Nanobody designs against a YARHG domain-containing protein

The starting design was a nanobody (VHH) set against a mostly helical surface of a YARHG domain-containing protein from Hyphomicrobiales. All structures and outcomes here were predicted rather than measured, and real binding may differ.

Target sequence, possibly one domain of the protein: MPRLLMISLCLSLSTAPAFAQALCDEMWAERNAIYFDAGYCFKTTRAKAAFGDNADCRYDNIADVPLTARNRADIADILQRERSAGCPR

Starting nanobody: QVQLVESGGGLVQAGGSLRLSCVVSGSIDNADSYGWYRQAPGKQRELVAAIFGESVIYYVDSVKGRFTISKDNAKKTVYLQMNSLKPEDTADYFCNLKFRRRGGLDVWGQGTQVTVSS

Here is the predicted structure of the unmutated complex.
Amino acid sequence: MPRLLMISLCLSLSTAPAFAQALCDEMWAERNAIYFDAGYCFKTTRAKAAFGDNADCRYDNIADVPLTARNRADIADILQRERSAGCPR
Amino acid sequence: QVQLVESGGGLVQAGGSLRLSCVVSGSIDNADSYGWYRQAPGKQRELVAAIFGESVIYYVDSVKGRFTISKDNAKKTVYLQMNSLKPEDTADYFCNLKFRRRGGLDVWGQGTQVTVSS
């Protein structure tokens, strides 16, 4: 009596989130555009390259950036969407 | 209701230029972003260029120096000037407006095809 049908489940662990990467890049750009407009001096190569190499920035410390209440709410919402999508920081 | 209509796509040889237009109808005061996206067959839609708020401009690395996004508020039109076109730029191009203040309204056009031949 053969009782052992090992169903070899190839659970496809297809990590197919090239879709997720494109969405993450969009949200990253959207969030950093708020910091750029408020005068933040970016630290990463990616952000500097995206937003004009800090040509006109004014605030080196993120805590000093004069974000409005609306800016902070928008950033928080975008960050939540990035977390829900599994985006890297 | 807000509607977006893209135009200006077509067939062009590599090294050529195209200008895309996106005419917006309806009330669009204080859009939070204006964007051009593209989707090649079998690929995900990707952001190409955006204007965040009134003046913060972003380009994806592959188009920097070749593409220019602009808008004309009086005509309610968003443009994408595409120079030095490459076969890799072949895609459907979509205009997008986002209104965070209007409950997160996210509006898309139907797209315009750009085909760049070798």

Residues are numbered sequentially along each chain, not by an antibody scheme. In the binder's CDR2 loop, Phe52 lay against target Ala29, Glu30 and Ala33, Val56 against target Ala33, Phe36, Asp37 and Phe51, and Tyr58 against target Ala29, Ala50 and Phe51. In CDR3, Lys98 formed a salt bridge with target Glu26, Arg100 paired with target Glu30 and Asp74, and Arg101 rested on the similarly charged target Arg70. From the framework, Tyr37 hydrogen-bonded to target Glu26, and Lys64 to the backbone of target Ala49. Each design was made from, and compared with, the best so far, called the parent sequence. Replacements always refer to the binder.

Ile57Thr + Tyr58Arg + Leu105Glu was expected to hurt badly. The complex could no longer be modelled with confidence. Ile57 had only grazed target Ala50 and Leu105 had no stable partner, so suspicion fell on the charge introduced where Tyr58 had covered nonpolar surface, though the replacements were not separated.

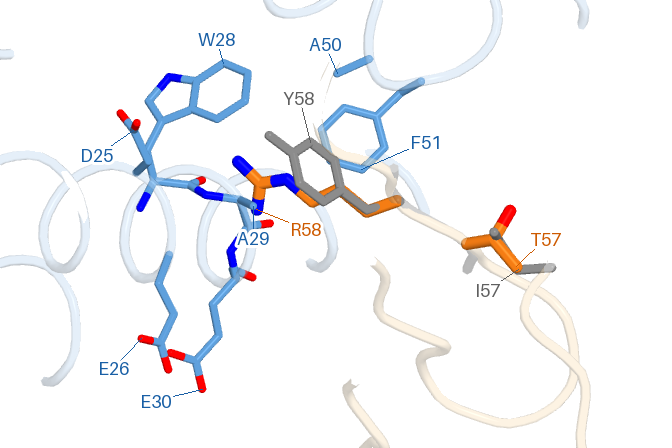
Tyr58Arg and Ile57Thr laid onto the parent pose near target Ala29, Ala50 and Phe51, with old side chains gray, new ones orange and target residues blue. Only one of the repeated predictions is pictured each time, with dashes for its possible hydrogen bonds; some don't hold up in repeat predictions, and the text doesn't count them.

Tyr58Leu + Lys98Arg + Arg101Thr was also expected to do serious harm. No reliable pose emerged. The design removed the ring beside target Phe51, reshaped the partner of target Glu26 and shortened the residue next to target Arg70. Any relief of repulsion at that last site was apparently outweighed.

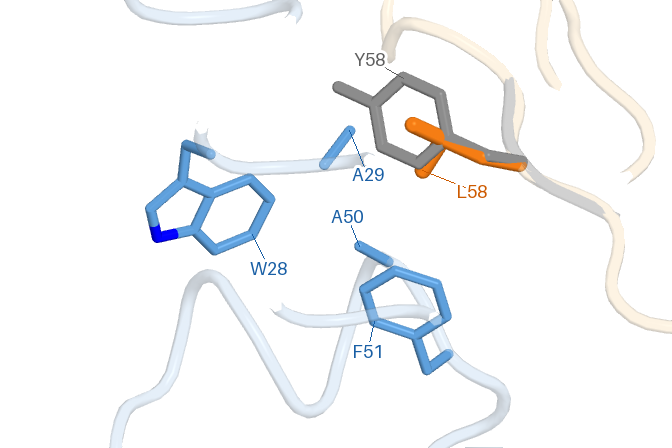
Tyr58Leu superimposed on the parent pose beside target Trp28, Ala29, Ala50 and Phe51.

Val56Asp alone was expected to hurt greatly, and left the nanobody without a dependable placement. Valine had fitted among target Ala33, Phe36, Asp37 and Phe51. A carboxylate there would probably have to shed water against the aromatic rings while being repelled by target Asp37.

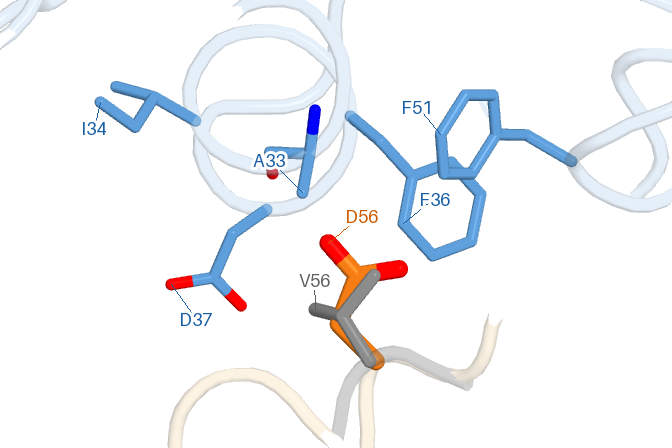
Val56Asp placed on the parent pose among target Ala33, Phe36, Asp37 and Phe51.

A large loss was likewise expected from Phe52Asp. The pose became uncertain, but the old contacts suggested a cause. Small residues such as target Ala29 and Ala33 leave room for a ring to lie on a helix, and aspartate offered little nonpolar surface while bringing negative charge toward target Glu30.

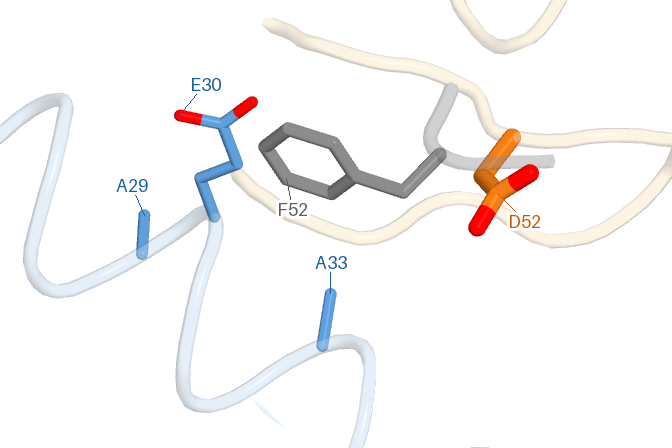
Phe52Asp laid onto the parent pose at target Ala29, Glu30 and Ala33.

Tyr58Trp was expected to hurt, though less severely. It kept an aromatic side chain where tyrosine had met target Ala29, Ala50 and Phe51. The larger ring may have been hard to accommodate in this parent sequence, but there was no trustworthy pose to show it.

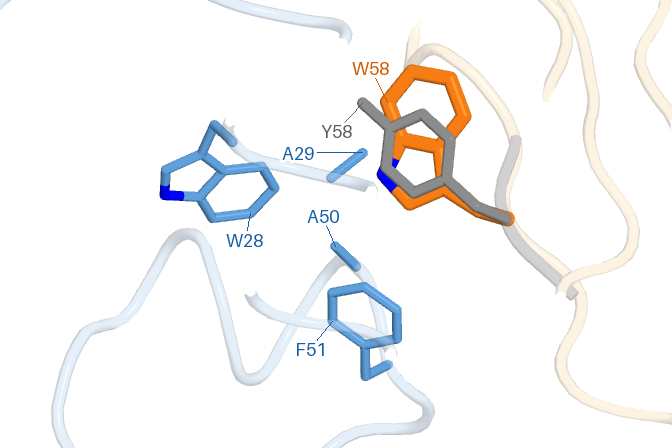
Tyr58Trp with target Trp28, Ala29, Ala50 and Phe51.

Gly53Leu was expected to help. Glycine had made no lasting contact, whereas leucine reached target Ile34 and Asp37, plausibly extending the nonpolar patch of its neighbour Phe52 along the helix. Binder Gln44 also picked up a contact with target Ala18. This design became the parent sequence.

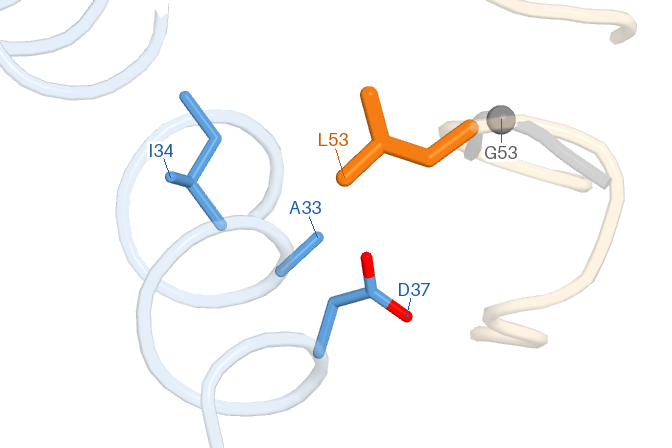
Gly53Leu beside target Ala33, Ile34 and Asp37.

Leu53Phe + Ile57Val + Lys98Trp was expected to hurt sharply, and no convincing complex was predicted. Tryptophan could not keep the salt bridge from Lys98 to target Glu26, and phenylalanine might have crowded target Ile34 and Asp37 where leucine had fitted. The blame could not be assigned to one replacement.

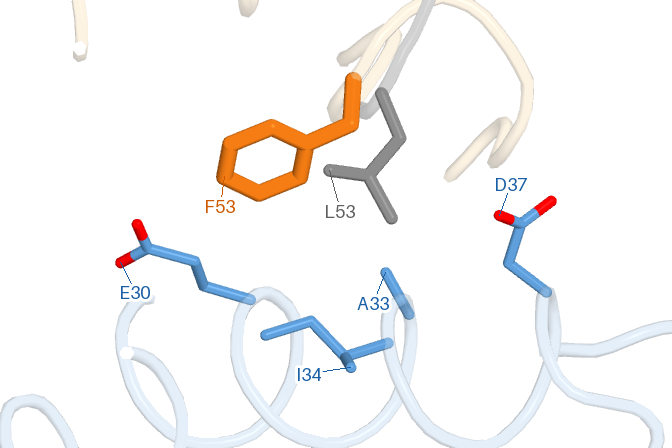
Leu53Phe superimposed on the parent pose near target Glu30, Ala33, Ile34 and Asp37.

Phe52His was expected to be very damaging, with the binder's position again unresolved. Histidine kept a flat ring for the surface at target Ala29, Glu30 and Ala33, but a smaller and more polar one. Aromatic character alone seemed insufficient.

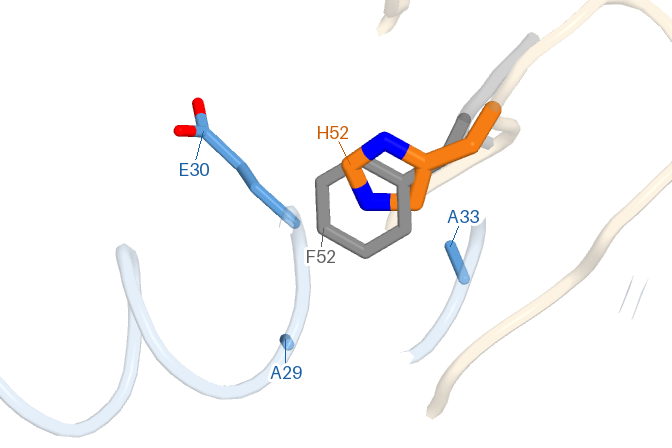
Phe52His with target Ala29, Glu30 and Ala33.

For Val56Asn, the expected harm was large too, and no pose was reliable. Because asparagine is neutral, charge was unlikely to be the whole explanation for the earlier aspartate result. The site by target Phe36 and Phe51 appeared to need a nonpolar side chain, or perhaps valine's branched shape.

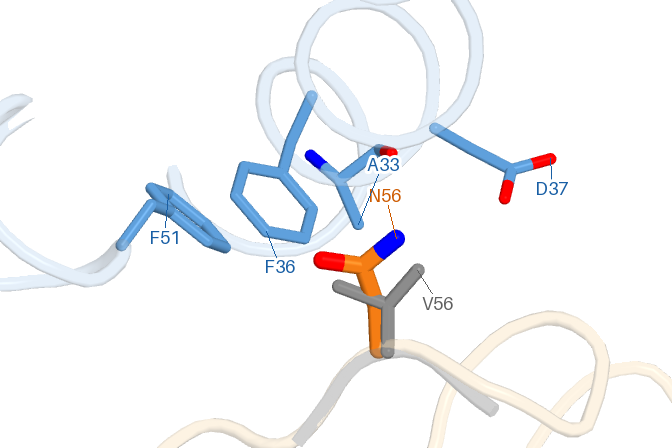
Val56Asn placed on the parent pose among target Ala33, Phe36, Asp37 and Phe51.

Arg101Phe + Gly104Arg + Leu105Tyr was expected to help, and all three replacements were carried forward. Removing Arg101 ended its close approach to the positive target Arg70, but also a salt bridge it made with target Asp74 in the parent sequence. None of the new side chains held a consistent contact. Binder Arg100 lost its salt bridge to target Glu30 and its packing against target Asp74, and binder Gln44 left target Ala18. Reduced repulsion may have contributed, but the contacts did not clearly explain the gain.

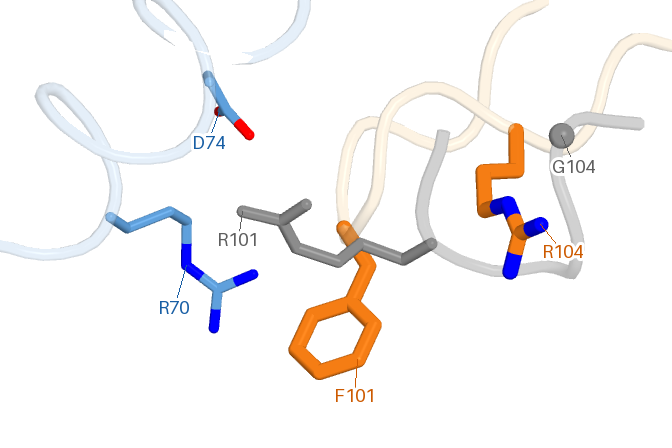
Arg101Phe and Gly104Arg with target Arg70 and Asp74.

Lys98Glu was expected to hurt severely. The prediction settled on no clear arrangement. Lysine had paired with target Glu26, so reversing its charge probably turned attraction into repulsion on an acidic face that also carried target Glu30.

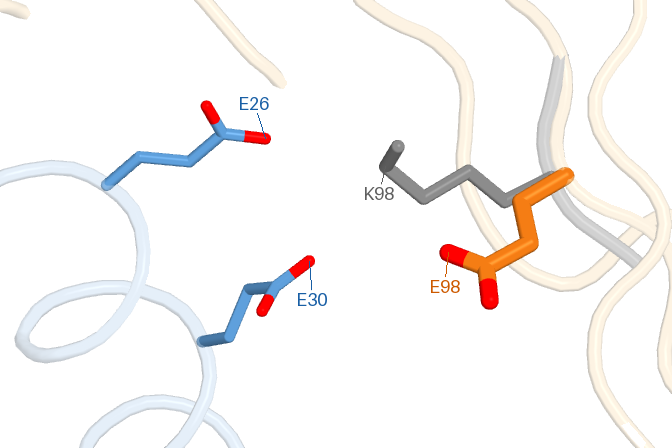
Lys98Glu laid onto the parent pose near target Glu26 and Glu30.

Tyr58Trp, tried again on the current parent sequence, was expected to help and was kept. Tryptophan lay against target Ala29 and Phe51, giving up tyrosine's contact with target Ala50. Its broader ring may have covered that surface better, though the contacts did not explain the reversal. The same replacement had been unfavorable before binder positions 53, 101, 104 and 105 changed, so its value seemed to depend on the surrounding sequence.

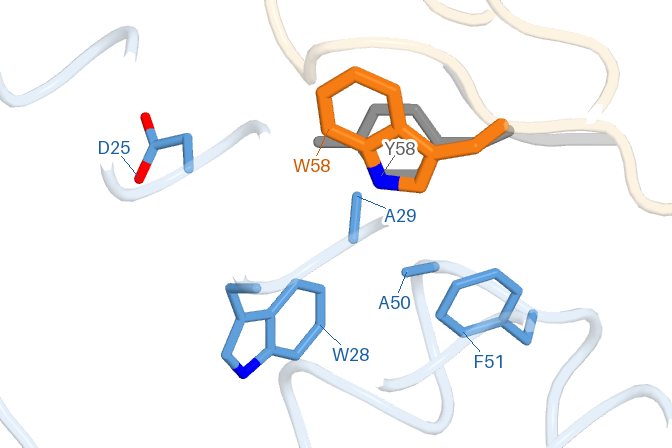
Tyr58Trp beside target Asp25, Trp28, Ala29, Ala50 and Phe51.

A steep loss was expected from Phe52Gly, which yielded no credible pose. Glycine left nothing to cover target Ala29, Glu30 and Ala33, and may also have loosened the loop. Removing the ring thus appeared costly even with no polar group added.

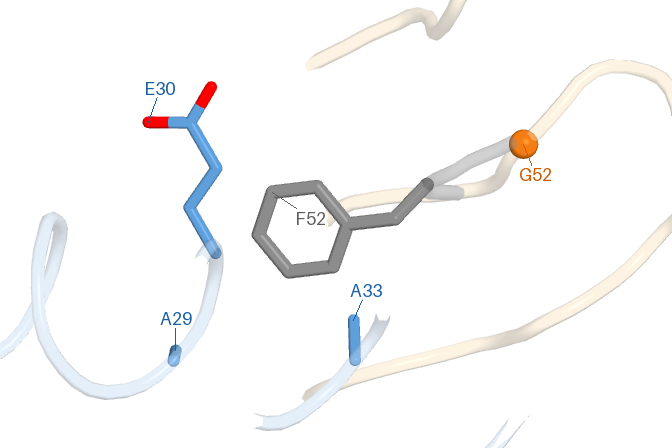
Phe52Gly superimposed on the parent pose at target Ala29, Glu30 and Ala33.

Ser55Ala + Ile57Leu + Arg104Ile was expected to make little difference and was not kept. Alanine lost serine's faint touch on target Asp37, while leucine skimmed target Ala50 and Phe51 as isoleucine had. Arg104 had by now formed a salt bridge with target Glu30, which disappeared. Meanwhile, target Arg70 gained a salt bridge with binder Asp32 and a hydrogen bond with the backbone of binder Phe99, although Asp32 also came near the negative target Asp74. These gains and losses may have cancelled.

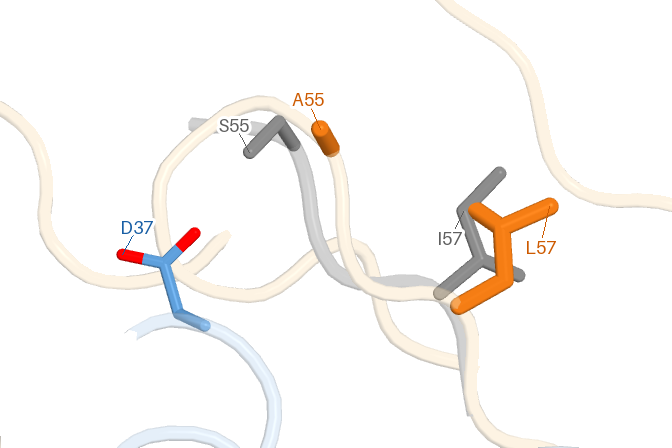
Ile57Leu and Ser55Ala with target Asp37.

Arg100Lys was expected to hurt. Arginine had rested on target Arg70 and formed a salt bridge with target Asp74. Lysine retained only the unfavorable closeness to target Arg70, and the bridge from binder Arg104 to target Glu30 vanished as well. Arginine's reach and flat guanidinium group probably mattered beyond its charge.

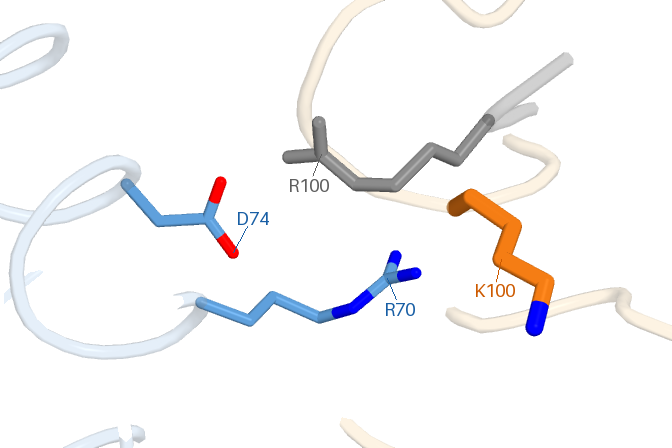
Arg100Lys near target Arg70 and Asp74.

Phe52Tyr was expected to hurt greatly. Tyrosine still lay against target Ala29, Glu30 and Ala33, so the contacts gave no explanation. One possibility was that the added hydroxyl had too little room or water in this spot.

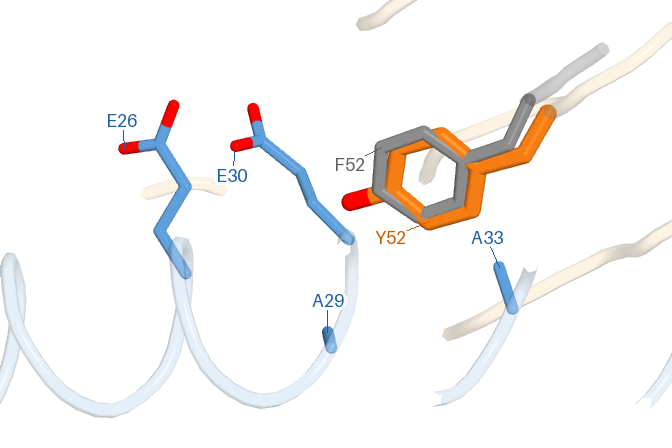
Phe52Tyr with target Glu26, Ala29, Glu30 and Ala33.

Ser55Asn was expected neither to help nor to hurt, and the parent sequence stayed. Both side chains only brushed target Asp37, consistent with a tolerant position at the rim of the interface.

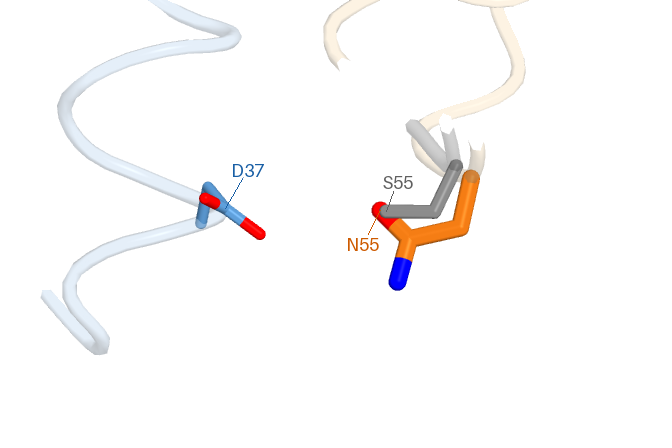
Ser55Asn beside target Asp37.

The best design overall carried Gly53Leu + Tyr58Trp + Arg101Phe + Gly104Arg + Leu105Tyr. It was expected to be far better than the start, and its interface was predicted with confidence.

Final nanobody: QVQLVESGGGLVQAGGSLRLSCVVSGSIDNADSYGWYRQAPGKQRELVAAIFLESVIWYVDSVKGRFTISKDNAKKTVYLQMNSLKPEDTADYFCNLKFRFRGRYDVWGQGTQVTVSS

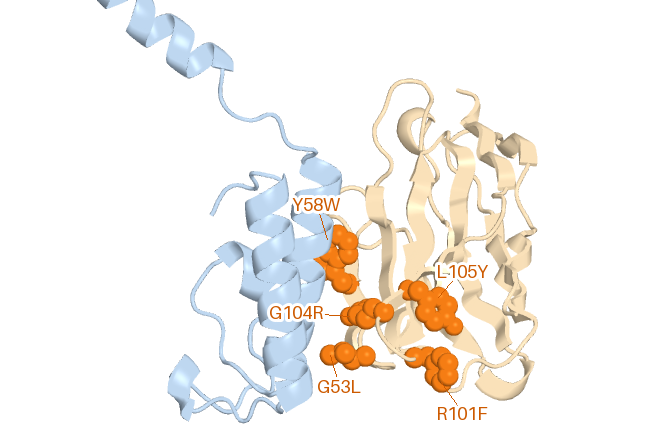
The whole final complex, with the target pale blue, the binder pale orange and side chains that differ from the start as orange spheres.

Against this target, the predictions favored a nonpolar CDR2 face: Phe52 over target Ala29 and Ala33, Leu53 on target Ile34, Val56 by target Phe36 and Phe51, and an aromatic residue at 58 against target Ala29 and Phe51. Tryptophan was preferred at 58 only in the later background. Around this face they favored polar partners from the binder: Arg100 for target Asp74, Tyr37 for target Glu26 and Lys64 for the backbone of target Ala49, although the last two were never varied. Binder Arg104 paired with target Glu30 but seemed replaceable in combination, and binder positions 55 and 57 tolerated some modest changes.

The predictions argued against any of the tested substitutes for binder Phe52, even tyrosine, and against polar residues at 56 or lysine at 100. They also disfavored negative charge at binder position 98, even though the Lys98 salt bridge was not among the final contacts.